The starting design is an antibody Fv against a DUF397 domain-containing protein from Microbispora.

Target sequence: MAGRPTFSDATWRRACGGGNCVEVAFQDGRVGVRDGKQGDDSPVLAFTAEEWRAFLQEAKTGAFDPS

Starting Fv: VH: EVQLVESGGGLVQPGGSLRLSCAASGFTISDYAIHWVRQAPGKGLEWVGLIYPDDGDAIYDPKFQDRATISADNSKNTAYLQMNSLRAEDTAVYYCARDDFFYLDYWGQGTLVTVSS VL: DIQMTQSPSSLSASVGDRVTITCRASRDIFGILNWYQQKPGKAPKVLIYYADMLEEGVPSRFSGSGSGTDYTLTISSLQPEDFATYYCLQNVNSRATFGQGTKVEIK

Predicted structure:
């Protein structure tokens, strides 16, 4: 399926302990990432499961830590 | 060093209530979701629920929804589990755990609750 | 809701054996599957996160694999300290769920 994921009716999970978090949704074999501050008004970045898994691995190593 | 310490367990009669504490050190509790997980003697791990301490939003397994309350006091860096209407099957060790980006990386040592008449 | 089916529920093994434990999810969990070890009287300890990443300080005889709905924990050569109960956990959405556990006992 080559169509753009919509994430309609998706359940968005917060990636931290508060309301100012990156939010992540998992739907139809795709992963959506959005700005939790904007909620439903946020642009959504869409990734494959494989892209998401690679991102998690790099993030855990500290590769993306701000400093 | 990241540490979680549960307290407040003990012997409770059926129909009673309990309030468990999860004191965190080495990190700011409001930066993470905090989970409560229990384990009855000789049984597996069972998820109770979680809290997002920054805004106080909590999510529960449906079997606990009507009698459990998870809360946090960020000034004390502590999360809480209140359970009411206790029954014998609520006898368990209760753990809290930190959620670090989709996995529970640090767990407390647990506090035992015994519900017995 | 996502159900986790873990097998076997128990097994008996000797030191040096290769041990394989499986977890099946009721739907795709996108590699967000974590493996925990628990010894009697102790809290669970993470071994593997994100399906196949070894937690720091965990011996390399532990490995994880899988994707989609099917995941495996492998102990390549069982050691005396590995006799414990093992759990898988999915944490994809706001509602985490555990497998039923696998007790690994000495033969």

Numbering runs sequentially along each chain, and antibody residues are labelled heavy-chain or light-chain. Heavy-chain CDR-H2 lies against target Arg14, Gly17 and Gly18. In CDR-H3, heavy-chain Phe101 and Phe102 cover a hydrophobic patch between the target's strands and helix, while heavy-chain Asp99 pairs with target Arg13. The light chain contacts target Arg13 and Phe26 and runs along the helix. All structures here are computed, so every effect on binding is a prediction rather than a measurement.

## Mutant 1: light-chain M53S

Predicted binding after light-chain M53S is about the same. The CDR-L2 methionine rests against Gln57 on the target helix, and serine hydrogen-bonds to it instead. This polar neighbour seems to accept either arrangement, and the starting design stays.

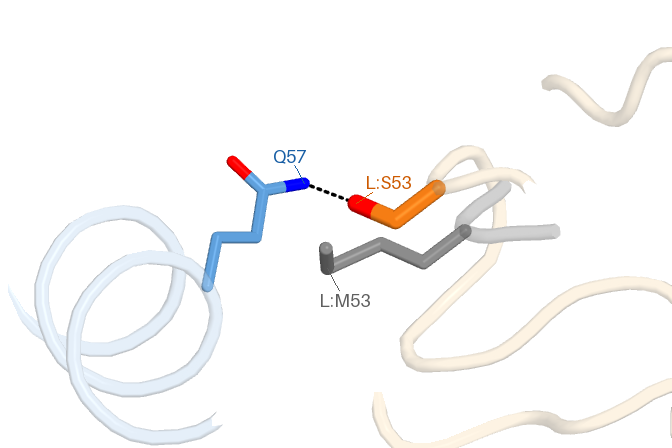
Light-chain M53S beside target Gln57, with the old side chain gray, the new one orange and target residues blue. Only one of the repeated predictions is pictured each time, with dashes for its possible hydrogen bonds; some don't hold up in repeat predictions, and the text doesn't count them.

## Mutant 2: heavy-chain A33S and P53A

Set against the starting design, heavy-chain A33S with P53A is indistinguishable in modelled binding. CDR-H1 position 33 only grazes the target with either side chain. In CDR-H2, proline's packing on target Gly17 gives way to a backbone hydrogen bond from alanine. The exchange looks even, and neither mutation is kept.

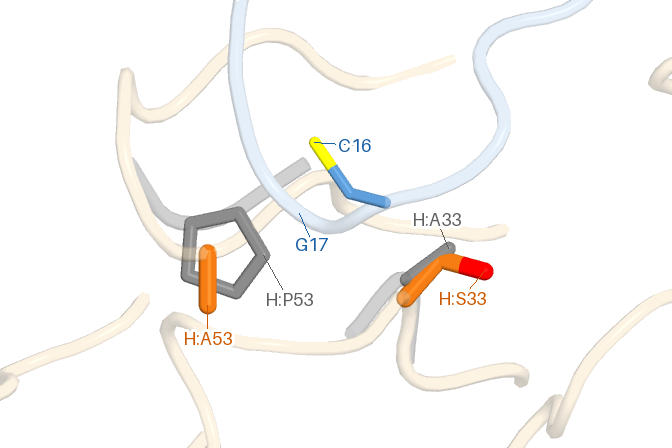
Heavy-chain A33S and P53A near target Cys16 and Gly17.

## Mutant 3: light-chain V92I and S94D

From what the model says, light-chain V92I with S94D, both in CDR-L3, likely has little effect on binding. Isoleucine sits on target Phe26 as valine does. The aspartate only brushes target Thr11, Trp12 and Arg13, forming no salt bridge, and light-chain Asn93 loses its backbone bond to target Arg13. The pair is dropped.

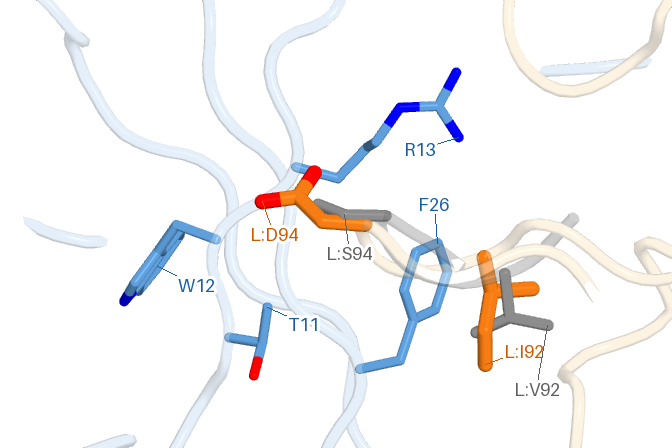
Light-chain V92I and S94D with target Thr11, Trp12, Arg13 and Phe26.

## Mutant 4: light-chain G31Y

With light-chain G31Y, the Fv is predicted to hold the target more firmly. The CDR-L1 glycine hardly reaches target Arg53, whereas tyrosine packs against target Ala49 and Arg53 and hydrogen-bonds to Glu50. Target Trp52 also gains contacts with heavy-chain Phe101 and the backbone of light-chain Phe30, although hydrogen bonds elsewhere to target Arg53 and Lys60 disappear. A ring with a polar tip probably suits this partly charged stretch of helix. This becomes the best design so far.

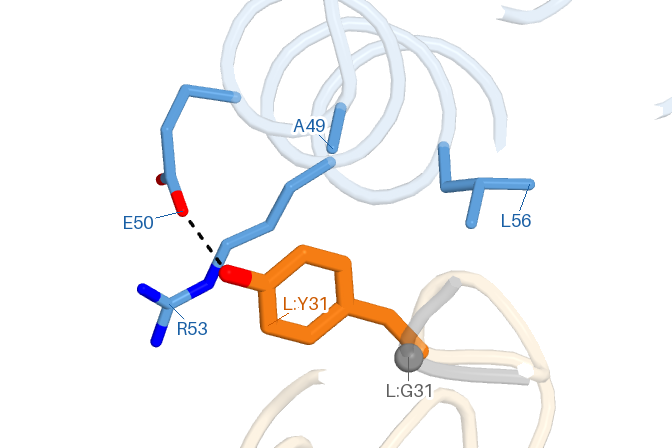
Light-chain G31Y against target Ala49, Glu50, Arg53 and Leu56.

## Mutant 5: light-chain Y50S and D52I

Binding after light-chain Y50S and D52I, both in CDR-L2, is computed to be weaker. Serine keeps tyrosine's contact with target Leu56 but misses Lys60. Isoleucine cannot replace the aspartate's salt bridge to target Arg53 or its hydrogen bond to Gln57. Either loss could be responsible, and both mutations are discarded.

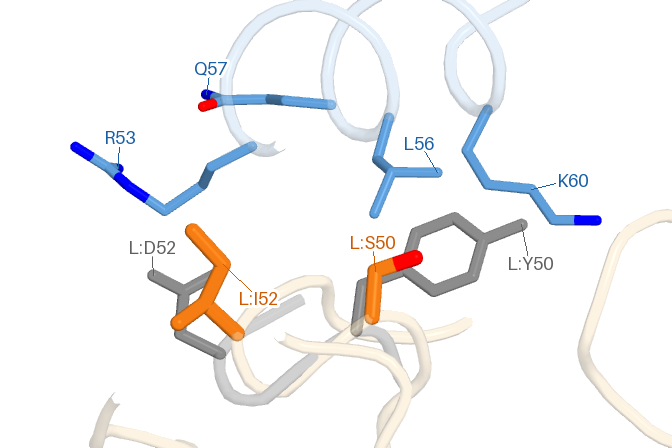
Light-chain Y50S and D52I beside target Arg53, Leu56, Gln57 and Lys60.

## Mutant 6: heavy-chain F101I

Compared with the best design so far, heavy-chain F101I is inferior in predicted binding. Phenylalanine spans target Ala15, Trp52, Phe55 and Leu56, while isoleucine just skims Leu56. Hydrophobicity alone seems insufficient here: the patch probably needs the ring's reach and flat face. Phenylalanine stays.

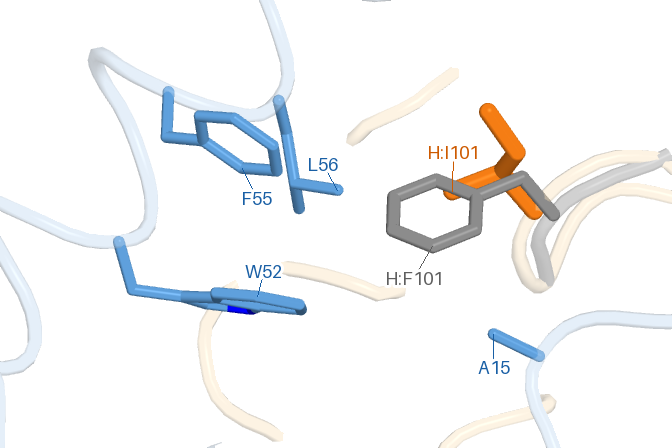
Heavy-chain F101I with target Ala15, Trp52, Phe55 and Leu56.

## Mutant 7: light-chain Y31Q

The model suggests that light-chain Y31Q diminishes binding. Glutamine still lies against target Arg53 but loses the Ala49 packing and Glu50 hydrogen bond. The backbone bond from light-chain Phe30 to target Trp52 goes too. Tyrosine now outperforms both glycine and glutamine, plausibly because it supplies broad packing and a well-placed hydroxyl together, and it is retained.

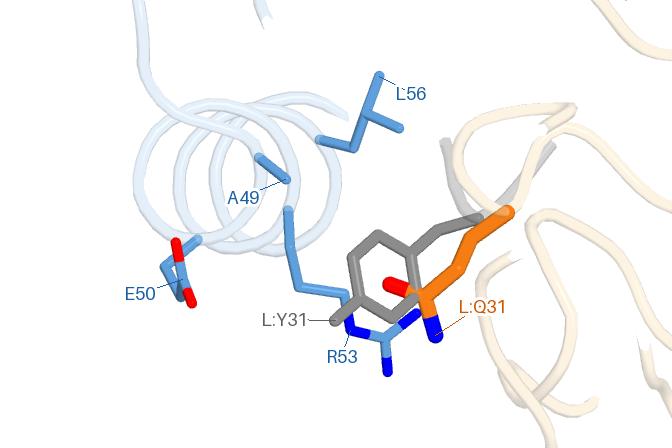
Light-chain Y31Q against target Ala49, Glu50, Arg53 and Leu56.

## Mutant 8: heavy-chain Y52S and F102Y

With heavy-chain Y52S and F102Y, the Fv is expected to hold the target far less firmly. Serine gives up the tyrosine's packing on target Arg14 and Gly17, and neighbouring contacts with Gly17 vanish. At position 102, the new tyrosine keeps target Arg13, Phe26 and Trp52 but trades Val24 for Leu56. Its hydroxyl may fit poorly in this nonpolar site, though this mutant alone cannot separate the two effects. Neither mutation is kept.

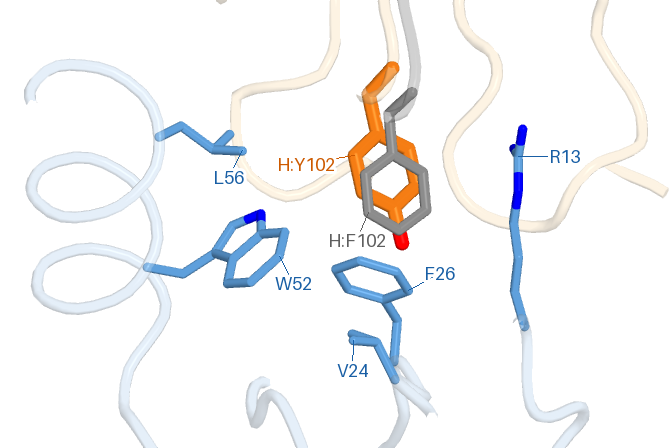
Heavy-chain F102Y among target Arg13, Val24, Phe26, Trp52 and Leu56.

## Mutant 9: heavy-chain D55G

Modelled binding after heavy-chain D55G is essentially unchanged. The CDR-H2 aspartate forms a salt bridge with target Arg14 and touches Gly18, while glycine makes no lasting contact. That bridge apparently adds little, perhaps because water competes well for the charges. The best design so far stands.

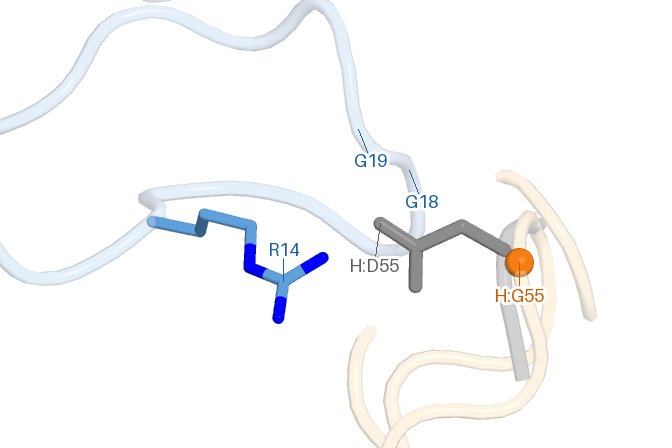
Heavy-chain D55G near target Arg14, Gly18 and Gly19.

## Mutant 10: heavy-chain D99E

Next to the best design so far, heavy-chain D99E is superior in computed binding. Both acids pair with target Arg13, but glutamate's extra methylene may allow a more comfortable fit. Around it, light-chain Val92 gains a backbone bond to target Arg13, heavy-chain Asp54 pairs with target Arg14, and heavy-chain Tyr103 regains its hydrogen bond to target Lys60. CDR-H2 loses contacts with target Gly17, so the benefit may come from a wider resettling. D99E is carried forward.

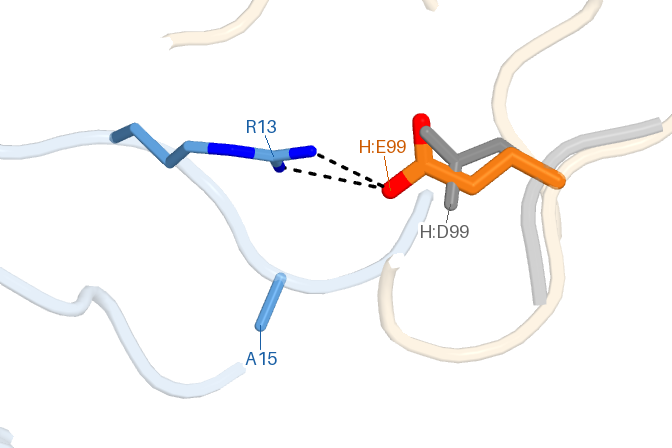
Heavy-chain D99E with target Arg13 and Ala15.

## Mutant 11: heavy-chain Y103E

Going by the model, heavy-chain Y103E likely leaves binding as it is. The CDR-H3 tyrosine packs against target Lys60 and hydrogen-bonds to it, and glutamate substitutes a salt bridge. The lysine seems equally well served by either, and tyrosine stays.

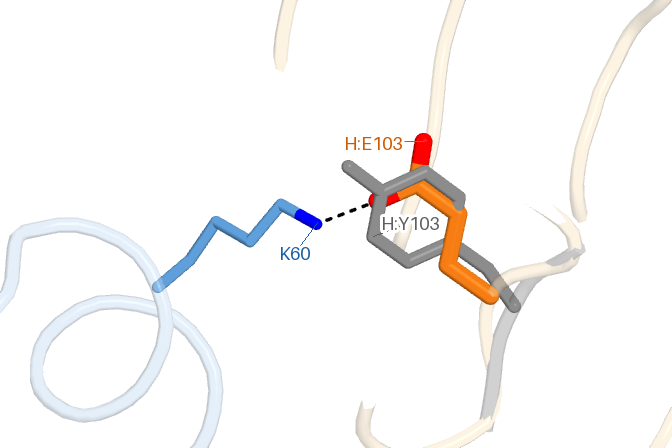
Heavy-chain Y103E beside target Lys60.

## Mutant 12: heavy-chain D54E

With heavy-chain D54E, the Fv is predicted to hold the target about as firmly. The aspartate's salt bridge to target Arg14 is lost, and glutamate only grazes target Gly17 and Gly19. As with heavy-chain Asp55, an individual CDR-H2 bridge to this arginine looks dispensable. The mutation is not kept.

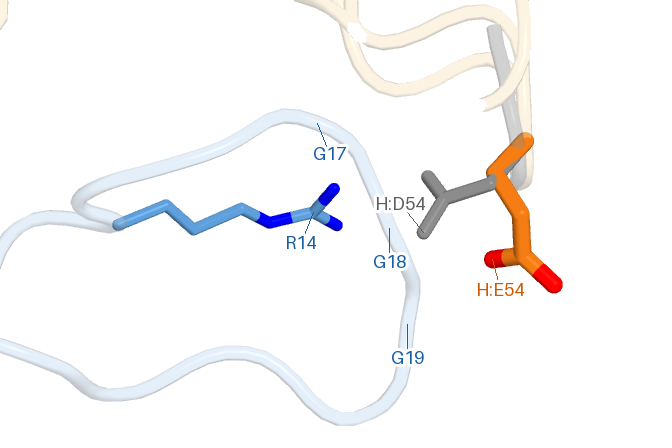
Heavy-chain D54E near target Arg14, Gly17, Gly18 and Gly19.

## Mutant 13: heavy-chain F102T

Predicted binding after heavy-chain F102T is far weaker. Phenylalanine nestles among target Arg13, Ala15, Val24, Phe26 and Trp52, whereas threonine scarcely reaches Arg13. Contacts of the adjacent heavy-chain Phe101 shift as well. A small polar side chain probably leaves this hydrophobic site unfilled, so phenylalanine stays.

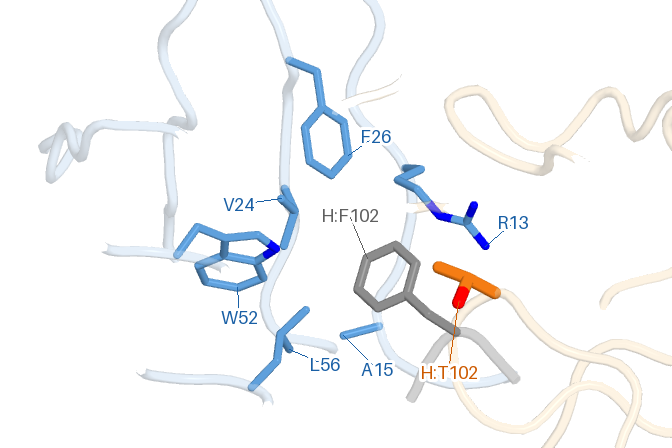
Heavy-chain F102T among target Arg13, Ala15, Val24, Phe26, Trp52 and Leu56.

## Mutant 14: light-chain F30V

Against the best design so far, light-chain F30V is far inferior in modelled binding. The CDR-L1 phenylalanine covers target Phe26, Gly29 and Val31, and its backbone bonds to Trp52. Valine loses Gly29 and that bond, yet still packs against target Phe26, Val31, Ala49 and Trp52. The contacts alone do not explain so large a drop, though the ring may fill the space better. The mutation is discarded.

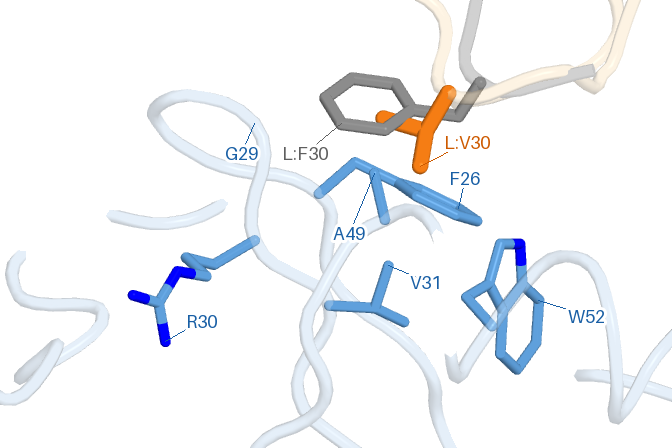
Light-chain F30V with target Phe26, Gly29, Arg30, Val31, Ala49 and Trp52.

## Mutant 15: light-chain I32E

According to the model, light-chain I32E likely diminishes binding sharply. The CDR-L1 isoleucine lies against target Phe26 and Trp52. Glutamate keeps only Phe26, and heavy-chain Phe101 slips off target Ala15 and Phe55. Placing a charge against an aromatic surface without a partner is probably costly. Isoleucine is retained.

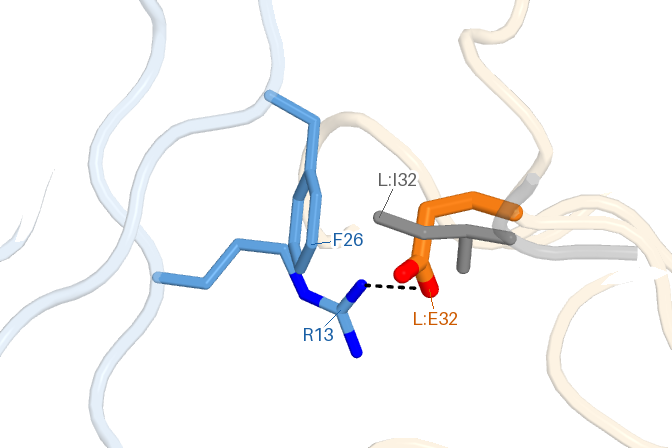
Light-chain I32E near target Arg13 and Phe26, with the old binder laid onto the new pose.

## Mutant 16: heavy-chain Y52S

With heavy-chain Y52S alone, the Fv is expected to hold the target about as firmly. Tyrosine's packing on target Arg14 dwindles to a slight touch, while heavy-chain Phe101 gains a backbone bond to target Cys16. This points toward F102Y as the main problem in mutant 8, with the caveat that D99E has since changed the background and tyrosine has already let go of target Gly17. The best design so far is unchanged.

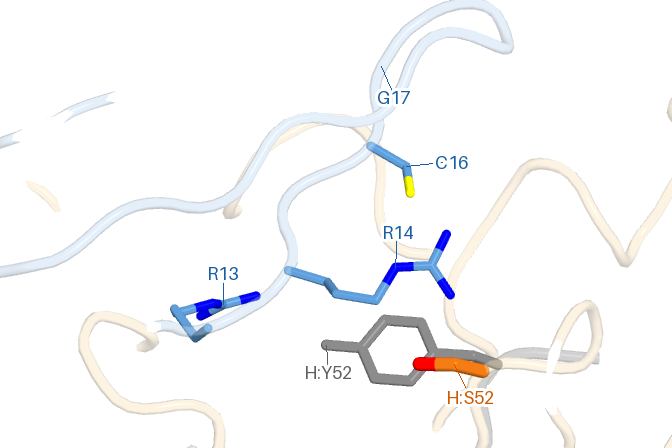
Heavy-chain Y52S near target Arg13, Arg14, Cys16 and Gly17.

## Mutant 17: light-chain N91M and V92K

Binding after light-chain N91M and V92K is predicted to be stronger. Both CDR-L3 positions keep their backbone bonds to target Arg13, although methionine lacks the asparagine's additional hydrogen bond. Lysine packs on target Phe26 as valine does, presumably through its aliphatic stem. Farther away, heavy-chain Tyr52 and Phe101 gain bonds to the backbone of target Arg14 and Cys16, respectively, while heavy-chain Phe102 loses target Phe26. The local contacts do not explain the gain, and neither mutation can be credited alone. Both are carried forward.

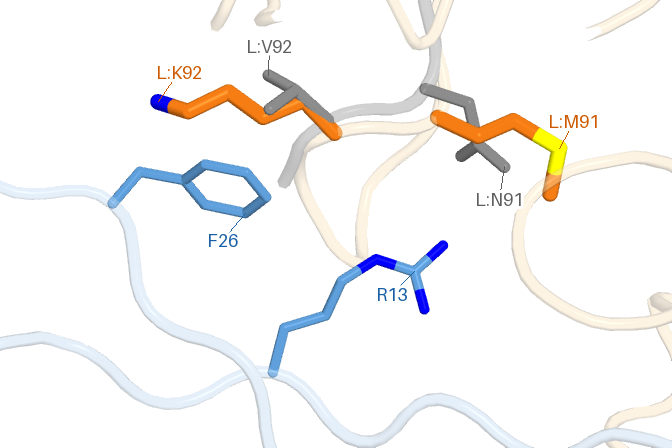
Light-chain N91M and V92K with target Arg13 and Phe26.

## Mutant 18: light-chain M53S

Retested on the best design so far, light-chain M53S is again indistinguishable in predicted binding. This time serine only brushes target Gln57, where methionine packs against it. Similar outcomes in two backgrounds suggest that this contact matters little, and methionine stays.

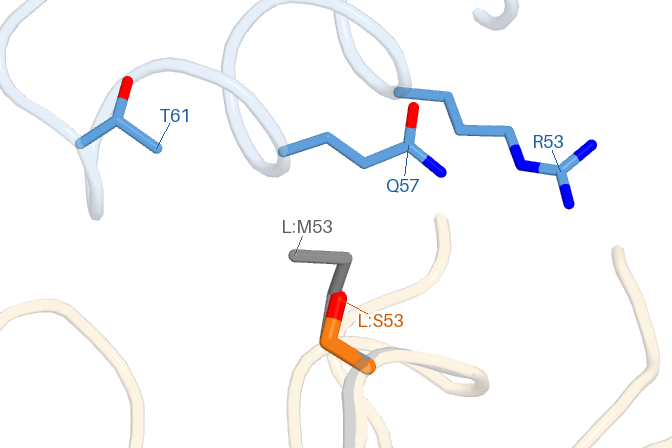
Light-chain M53S near target Arg53, Gln57 and Thr61.

## The final design and what the target favors

The best design overall is mutant 17, carrying heavy-chain D99E and light-chain G31Y, N91M and V92K. Its predicted binding is far better than the starting design's, and its interface is modelled with confidence.

Final Fv: VH: EVQLVESGGGLVQPGGSLRLSCAASGFTISDYAIHWVRQAPGKGLEWVGLIYPDDGDAIYDPKFQDRATISADNSKNTAYLQMNSLRAEDTAVYYCAREDFFYLDYWGQGTLVTVSS VL: DIQMTQSPSSLSASVGDRVTITCRASRDIFYILNWYQQKPGKAPKVLIYYADMLEEGVPSRFSGSGSGTDYTLTISSLQPEDFATYYCLQMKNSRATFGQGTKVEIK

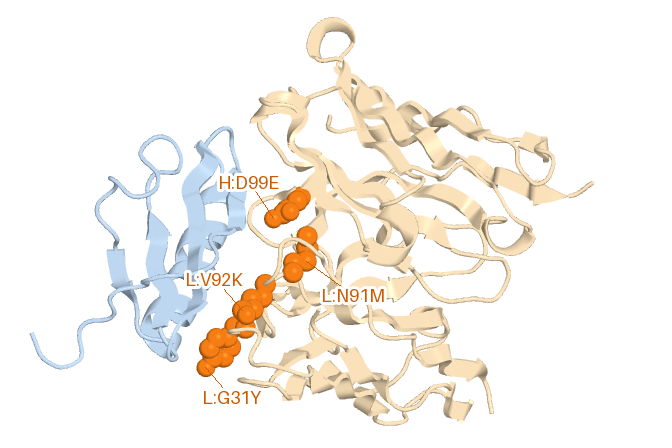
The final complex, with the target pale blue, the Fv pale orange and side chains that differ from the start as orange spheres.

The predictions favor, above all, nonpolar coverage of target Ala15, Val24, Phe26, Val31, Trp52, Phe55 and Leu56. That means phenylalanine at heavy-chain 101 and 102 and light-chain 30, and a hydrophobic residue such as isoleucine at light-chain 32. Avoid shrinking those rings or adding charge there, and be wary of even a hydroxyl at heavy-chain 102.

Around that core, they favor tyrosine at light-chain 31 for target Glu50 and Arg53, glutamate at heavy-chain 99 for target Arg13, and the light-chain Met91 and Lys92 pair, whose backbones hold the same arginine. Light-chain Tyr50 and Asp52 are best left facing the helix, since replacing them together weakens predicted binding. Heavy-chain 52, 54, 55 and 103 and light-chain 53 each tolerate the single substitution tried, so the models put less weight on their individual contacts with target Arg14, Gln57 and Lys60 than on a well-filled hydrophobic centre.